The target was an XRE family transcriptional regulator from Nevskiaceae, possibly a single domain of it.

Target sequence: MRDQHPSIFSVGRAIRARREGMKISQEDFAAEIGLDRAYYSHVERGKYNITLVVLFRIAAGLRCEPSELMPPLTELVELPPPMRSRGRRSKAT

Starting antibody Fv, with heavy (HC) and light (LC) chains each numbered sequentially: VH: QVQLVQSGAEVKKPGASVKVSCKASGYTFTGLVIHWVRQAPGQRLEWMGWIYAGDGDTKYSQKFQGRVTITRDTSASTAYMELSSLRSEDTAVYYCAGYPVEDGGLRVFDYWGQGTLVTVSS VL: DIQMTQSPSTLSASVGDRVTITCRASQSIGLILAWYQQKPGKAPKLLIYDASTLQSGVPSRFSGSGSGTEFTLTISSLQPDDFATYYCQQFRGKYFTFGQGTKVEIK

The predicted pose of the binder on its target:
């Protein structure tokens, strides 16, 4: 399922706003934290339901608390159930 | 499972160009980032550049800027690396390597081609 | 560019030995480091990313540690399959650099 919950877009926008406040491009910021530029661009645009580990990596690079990237409680909406398109599905253990 | 299969070995004279292909299978090609890395005999791995197959965007290492061109053909699920003005020190095994963009977003090389030996001799 | 220096260049060891390889970066790279194994005639294989996270399918005898400028790869009990050359690689910033490699040979 590729449907986007509004909270995903909210997180993406918060990330973008903080990076823009740092006056650093998407390409340079993504590189600084070891993330692919195309992947990072999609994160800012709410295209991906990212993992907490990715969120923590971005927050560390932004030098902010991860909680500062979250929507406030009053903006949270009920999410659809998670789908099977998770993580490293191309690598079996 | 991403598989990367490269074209065969090449022998070239100094001043010529070489174009190595890297055909991807087992994943949507336009979701891949493909890097090129070379290894001269007995030497360390040396990064040359990358291409995002989705939009064709590229980045080249400073050392190879001006001599390397990385392209892709989405209909063939194939990336190419062309190195011009070859010298004897360009003799090396050339690897393509990469990762799916969606697979965690880290720029680490999960998948590697088998390598292509390029020999430059007069 | 961020320079990566490995030590030792060559290491002789026996099956069952604990092996430790060091990688130093010329400037801080945080945890943005990967380790690769390469056997003669073969492409490198990713072992560890983000300094300490094992790639899927890599045996648990491999471990990584470190941050900033100093990193280690440890093989807790060397097996015959582990005789190979090991490379660290930084993936921070616009450019990627590898260490010169550490060849692990049978004693």
């Amino acid at each position: 399922m590729r449907d986007q919950h509004p909270s995903i877009f909210s997180v993406g926008r918060a990330i973008r706003a903080r990076r823009e406040g740092m006056k650093i491009s998407q390409e340079d910021f993504a590189a600084e934290i070891g993330l692919d530029r195309a992947y990072y661009s999609h994160v800012e645009r709410g295209k991906y339901n990212i993992t907490l580990v990715v969120l923590f990596r971005i927050a560390a690079g932004l030098r902010c608390e991860p909680s500062e990237l979250m929507p406030p409680l009053t903006e949270l909406v009920e999410l659809p159930p998670p789908m099977r398109s998770r993580g490293r599905r191309s690598k079996a253990t | 499972q991403v598989q990367l299969v490269q074209s065969g070995a090449e022998v070239k004279k100094p001043g010529a160009s070489v174009k190595v292909s890297c055909k991807a299978s087992g994943y949507t090609f336009t979701g891949l980032v493909i890097h090129w890395v070379r290894q001269a005999p007995g030497q360390r791995l040396e990064w040359m550049g990358w291409i995002y197959a989705g939009d064709g965007d590229t980045k080249y290492s400073q050392k190879f800027q001006g001599r390397v061109t990385i392209t892709r053909d989405t209909s063939a699920s194939t990336a190419y690396m062309e190195l011009s003005s070859l010298r004897s020190e360009d003799t090396a095994v050339y690897y393509c390597a990469g990762y799916p963009v969606e697979d965690g977003g880290l720029r680490v090389f999960d998948y590697w081609g088998q390598g292509t030996l390029v020999t430059v001799s007069s | 560019d961020i320079q990566m220096t490995q030590s030792p260049s060559t290491l002789s060891a026996s099956v069952g030995d604990r092996v430790t390889i060091t990688c130093r970066a010329s400037q801080s790279i945080g945890l943005i480091l990967a380790w690769y194994q390469q056997k003669p005639g073969k492409a490198p294989k990713l072992l560890i990313y983000d300094a300490s996270t094992l790639q899927s399918g890599v045996p648990s005898r491999f471990s990584g540690s470190g941050s900033g400028t100093e990193f280690t790869l440890t093989i807790s009990s060397l097996q015959p399959d582990d005789f190979a050359t090991y490379y660290c690689q930084q993936f921070r910033g616009k450019y990627f650099t590898f260490g010169q490699g550490t060849k692990v040979e049978i004693k």

All structures and binding effects were predicted from computer-generated interfaces, and none was measured.

The first candidate carried HC R107→W in CDR-H3. The arginine had lain against target A31, L35 and D36, hydrogen-bonding to the backbone of A31 and, through its own backbone, to G34. The complex was predicted to be less tight than that of the template, meaning the best design so far, here the starting Fv. No reliable pose emerged. A rigid indole probably could not reproduce the reach and hydrogen bonding of arginine, and the replacement was dropped.

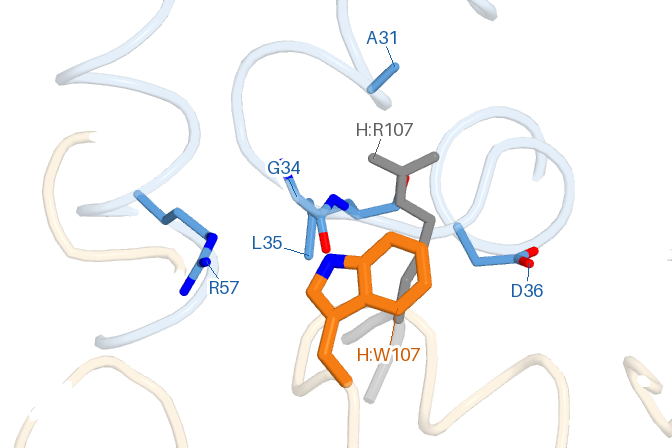
HC R107→W laid onto the earlier pose near target A31, G34, L35, D36 and R57, with the old side chain gray, the new one orange and target residues blue. These views use one predicted model apiece and draw its polar contacts as dashes; the text follows the consensus of the predictions, so the two can differ.

HC D57→Y, in CDR-H2, replaced an aspartate that had formed a salt bridge with target R37. The replacement improved predicted binding and became part of the template. The tyrosine rested against target E27 and R37 and hydrogen-bonded to E27, while HC R107 gained packing with target G34. A ring that engaged both helical residues apparently outweighed the lost charge pair, perhaps because HC D55 could still pair with R37.

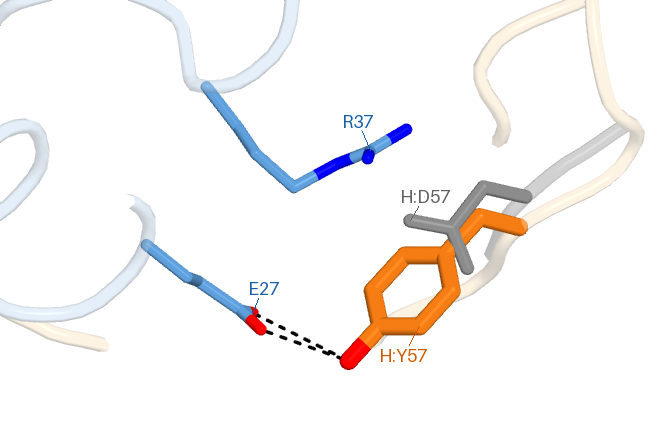
HC D57→Y with target E27 and R37.

HC Y99→F removed the hydroxyl from a CDR-H3 tyrosine that had both contacted and hydrogen-bonded to target D36. The variant was expected to bind less tightly than the template and was set aside. The ring still met D36, but the hydrogen bond was gone, suggesting that this loop carboxylate needed a polar partner as well as cover.

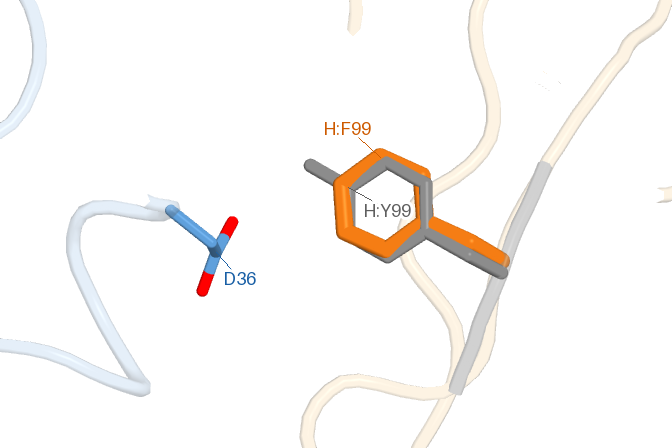
HC Y99→F with target D36.

LC K94→V altered a CDR-L3 lysine that had paired with target D28 in the starting design but only grazed D28 and A31 in the template. In the model, binding moved downward, and the lysine was kept. Valine grazed the same residues, so the contacts did not explain the decline. Loss of a positive charge near D28 was one possibility.

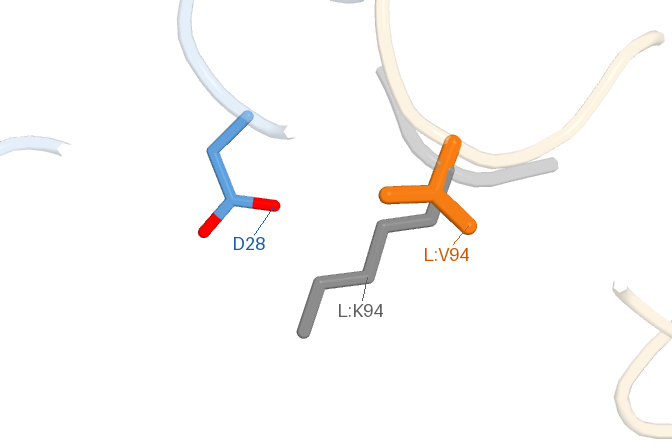
LC K94→V with target D28.

HC R107→T shortened the arginine that spanned target A31, G34, L35 and D36 and hydrogen-bonded to the backbone there. Once it was introduced, the Fv became a far weaker predicted binder, and the candidate was discarded. Its pose could not be assigned with confidence. Neither a large aromatic nor a small polar residue had substituted for arginine, which pointed to a need for a long, flexible hydrogen-bond donor.

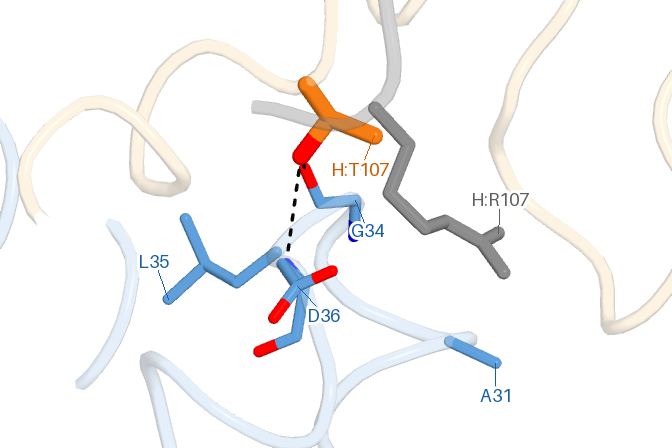
HC R107→T with target A31, G34, L35 and D36.

The next candidate combined HC W50→Y/D103→S. The CDR-H2 tryptophan had only brushed target E27 and R37, and the CDR-H3 aspartate had made no persistent contact. The modelled complex was tighter than the template's, and both replacements were carried forward. The tyrosine remained as peripheral as the tryptophan, the serine found no steady partner, and HC R107 lost its packing with target G34. These contacts did not account for the gain, and neither replacement could be credited alone.

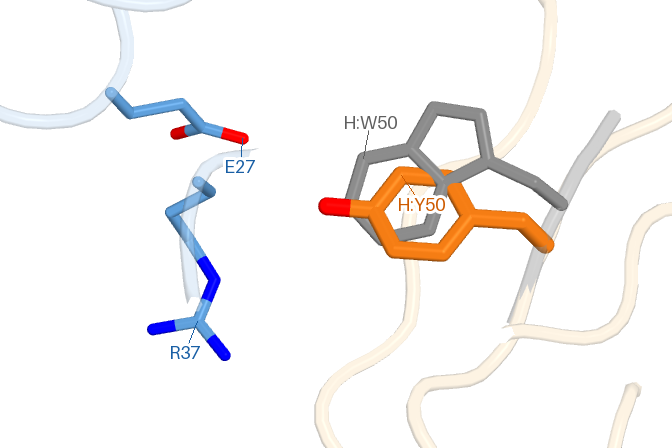
HC W50→Y with target E27 and R37.

LC I32→L exchanged one isomer for another in CDR-L1, where isoleucine had sat against target I33 and G34. The replacement weakened computed binding and was not retained. Leucine only skimmed target I33, G34 and R57. HC R107 gained packing with target G34 but lost its backbone bond there and its packing with A31, and HC L106 lost its packing with target R57. A renewed salt bridge between LC K94 and target D28 did not compensate. The branching of isoleucine probably fitted this surface better.

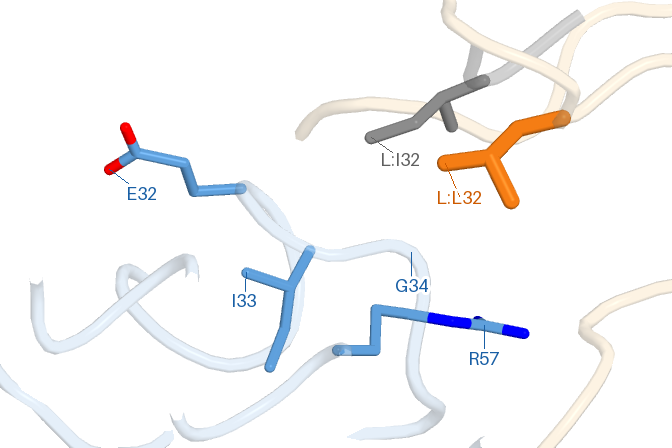
LC I32→L with target E32, I33, G34 and R57.

HC Y50→H/D55→E changed two CDR-H2 residues, a tyrosine in light contact with target E27 and R37 and an aspartate salt-bridged to R37. The variant was expected to bind less tightly, so the template stood. Histidine made no lasting contact and glutamate merely grazed target A38, although HC Y52 now touched and hydrogen-bonded to target D36. The longer acid may have been misplaced for pairing with R37, but its effect was not separated from that of the histidine.

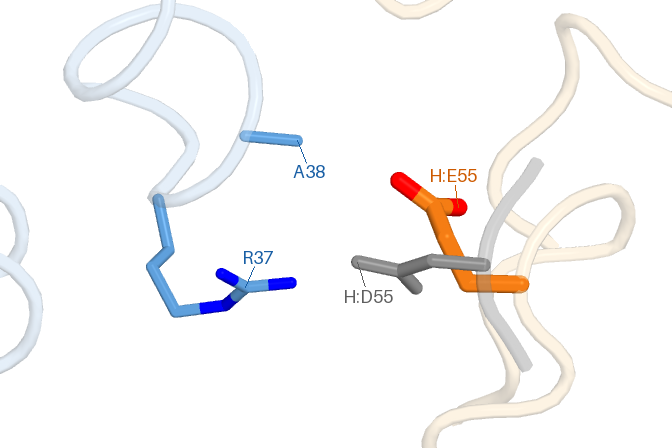
HC D55→E with target R37 and A38.

LC F91→Y added a hydroxyl to the CDR-L3 ring that had lain against target G34. Modelled binding moved neither clearly up nor down, and phenylalanine was retained. Tyrosine covered G34 as before, while HC L106 lost its packing with target R57. Glycine leaves its backbone exposed to a flat ring, and either aromatic seemed adequate, with the hydroxyl finding no partner on the target.

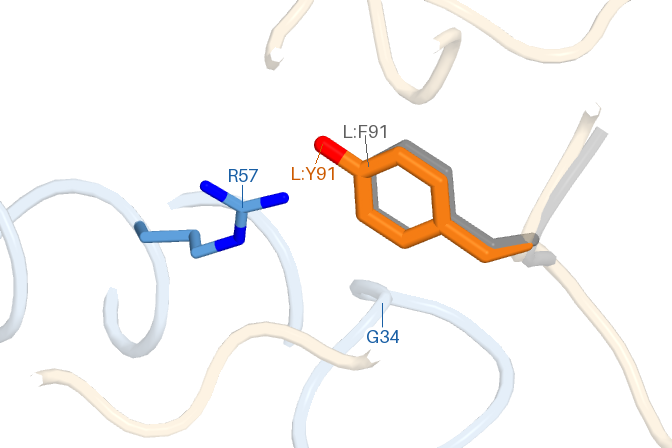
LC F91→Y with target G34 and R57.

LC G93→Y placed a large side chain on a CDR-L3 glycine whose backbone had hydrogen-bonded to that of target A31. With this replacement the Fv became a weaker predicted binder, and glycine was kept. The bond disappeared and tyrosine made only glancing contact with A31. LC R92 gained hydrogen bonds to the backbone of target E32, and HC L106 lost its packing with target R57. Glycine probably allowed a close approach or loop conformation that tyrosine did not.

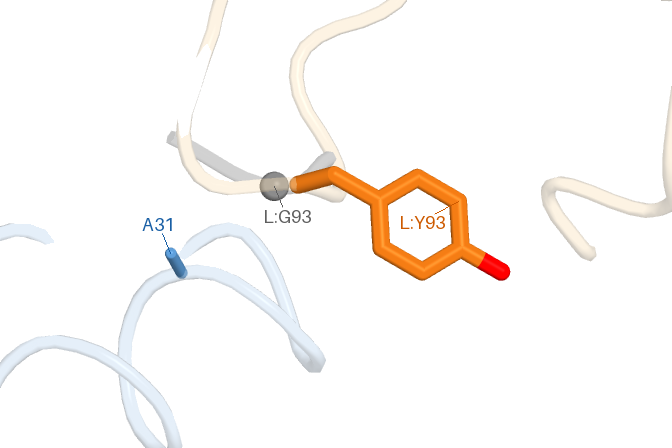
LC G93→Y with target A31.

LC I32→N made polar the CDR-L1 position that had contacted target I33 and G34. The complex was computed to be less tight than the template's, and the candidate was dropped. Asparagine hydrogen-bonded to target R57 but gave up the isoleucine's packing. Together with the leucine result, this suggested that a close nonpolar fit mattered more here than hydrophobicity alone or an added hydrogen bond.

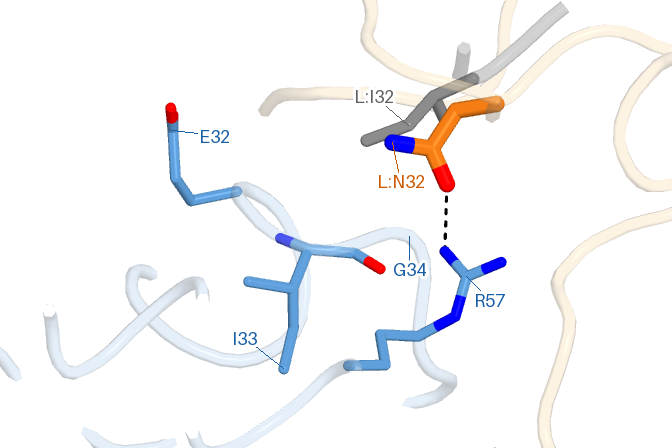
LC I32→N with target E32, I33, G34 and R57.

LC D50→N neutralized the CDR-L2 aspartate that had formed a salt bridge with target R57. It greatly weakened predicted binding and was rejected. Asparagine held no stable contact, and CDR-H3 rearranged. The backbone bond to target D36 passed from HC G105 to HC G104, and HC G105 bonded to R57 instead. HC V101 reached target H42, while HC L106 and HC R107 lost packing with target R57 and A31, respectively. Since the amide is nearly the size of the acid, the charge was the likely requirement.

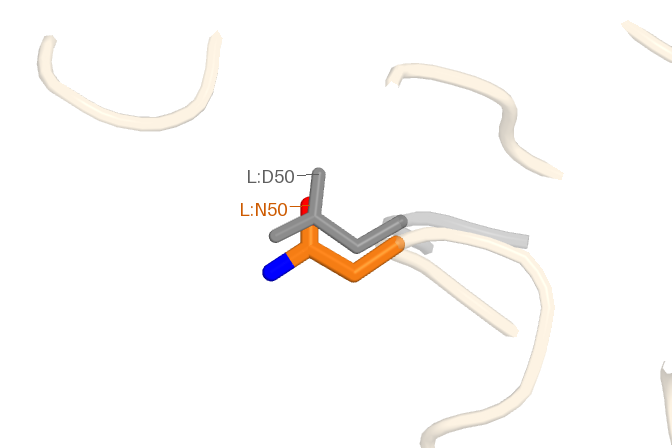
LC D50→N, with the old binder laid onto the new pose and no target residue near enough to be drawn.

LC R92→I replaced a CDR-L3 arginine that had lain along target E32 and formed a salt bridge with it. The variant was expected to bind less tightly than the template and was not adopted. Isoleucine preserved the packing but not the charge pair. CDR-H3 shifted much as it had with LC D50→N, and LC K94 paired with target D28. Nonpolar contact alone appeared insufficient at E32.

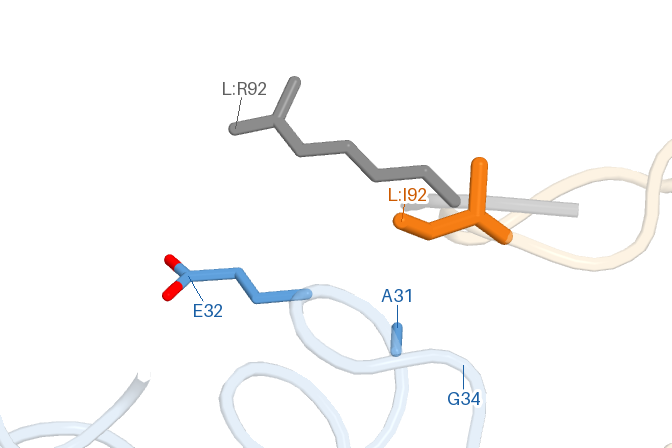
LC R92→I with target A31, E32 and G34.

HC V33→T changed a CDR-H1 valine that had been in marginal contact with target D36. Per the model, binding moved upward, and this candidate became the template. Threonine hydrogen-bonded to D36. HC Y50 also gained a hydrogen bond to target E27, and HC R107 regained packing with target G34 as LC I32 lost it. Exchanging a methyl for a hydroxyl probably supplied the carboxylate with another donor at little steric cost, consistent with the HC Y99→F result.

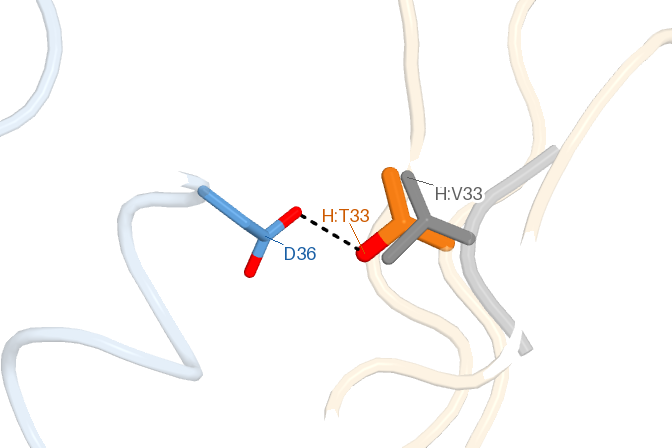
HC V33→T with target D36.

HC T33→I/LC D50→S replaced the threonine hydrogen-bonded to target D36 and the aspartate paired with target R57. Once both were introduced, the Fv became a far weaker predicted binder, and neither was kept. Isoleucine touched D36 without bonding, and serine had no steady contact. HC Y50 and HC K59 lost their interactions with target E27, the backbone bond to D36 again moved to HC G104, and LC K94 paired with target D28. The earlier LC D50→N result suggested that losing the acid could explain much of the decline, although the two effects were not separated.

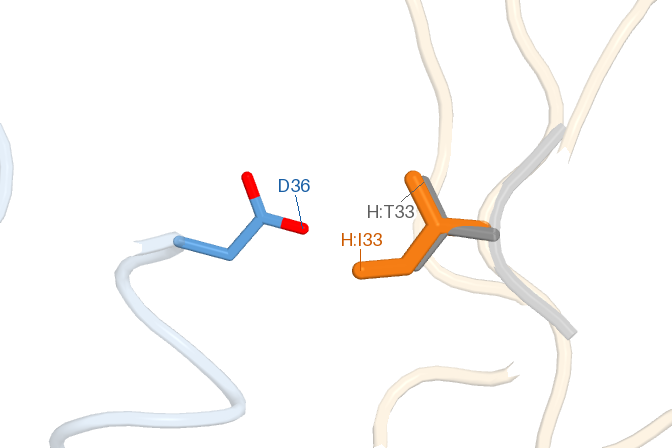
HC T33→I with target D36, the old binder laid onto the new pose.

HC G104→N/L106→I altered two CDR-H3 residues. The glycine had lightly touched target L35, Y39 and V54, and the leucine target G34, L35 and R57. The complex was predicted to be about as tight as the template's, which was left unchanged. Asparagine remained peripheral, isoleucine settled against R57, and LC I32 recovered its packing with target G34. The added contacts brought no evident net benefit, though opposing effects could not be excluded.

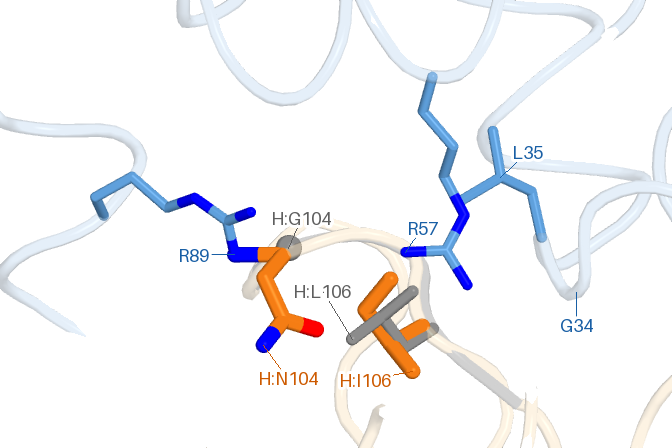
HC G104→N/L106→I with target G34, L35, R57 and R89, the old binder laid onto the new pose.

The best design overall carried HC V33→T/W50→Y/D57→Y/D103→S and an unchanged LC. It was predicted to bind far better than the starting Fv, with moderate confidence in the modelled interface.

Final sequence: VH: QVQLVQSGAEVKKPGASVKVSCKASGYTFTGLTIHWVRQAPGQRLEWMGYIYAGDGYTKYSQKFQGRVTITRDTSASTAYMELSSLRSEDTAVYYCAGYPVESGGLRVFDYWGQGTLVTVSS VL: DIQMTQSPSTLSASVGDRVTITCRASQSIGLILAWYQQKPGKAPKLLIYDASTLQSGVPSRFSGSGSGTEFTLTISSLQPDDFATYYCQQFRGKYFTFGQGTKVEIK

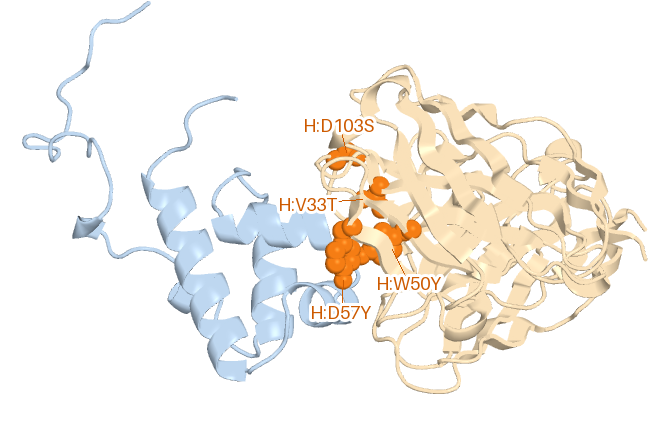
The whole final complex, with the target pale blue, the binder pale orange and side chains differing from the start as orange spheres.

For this target, the predictions favored an interface centered on the G34–D36 loop and its flanking helices. They depended most on a long donor, arginine at HC 107, reaching the backbone of target A31, and on an acid at LC 50 opposite target R57. Target D36 was best served by hydroxyls from HC T33 and HC Y99. Tyrosine at HC 57 was favored over aspartate for bridging target E27 and R37, alongside HC Y50 at E27 and the short acid HC D55 at R37. HC Y52, V101 and E102 covered target A38, Y39 and Y48 but were not varied.

Elsewhere on the LC, the predictions favored isoleucine at 32 against target I33, either phenylalanine or tyrosine at 91 over target G34, arginine at 92 opposite target E32, glycine at 93 beside target A31 and, for less clear reasons, lysine at 94 near target D28. They disfavored neutralizing the partners of target R57 or E32, removing hydroxyls around target D36, putting a short or aromatic residue at HC 107, and adding bulk at LC 93.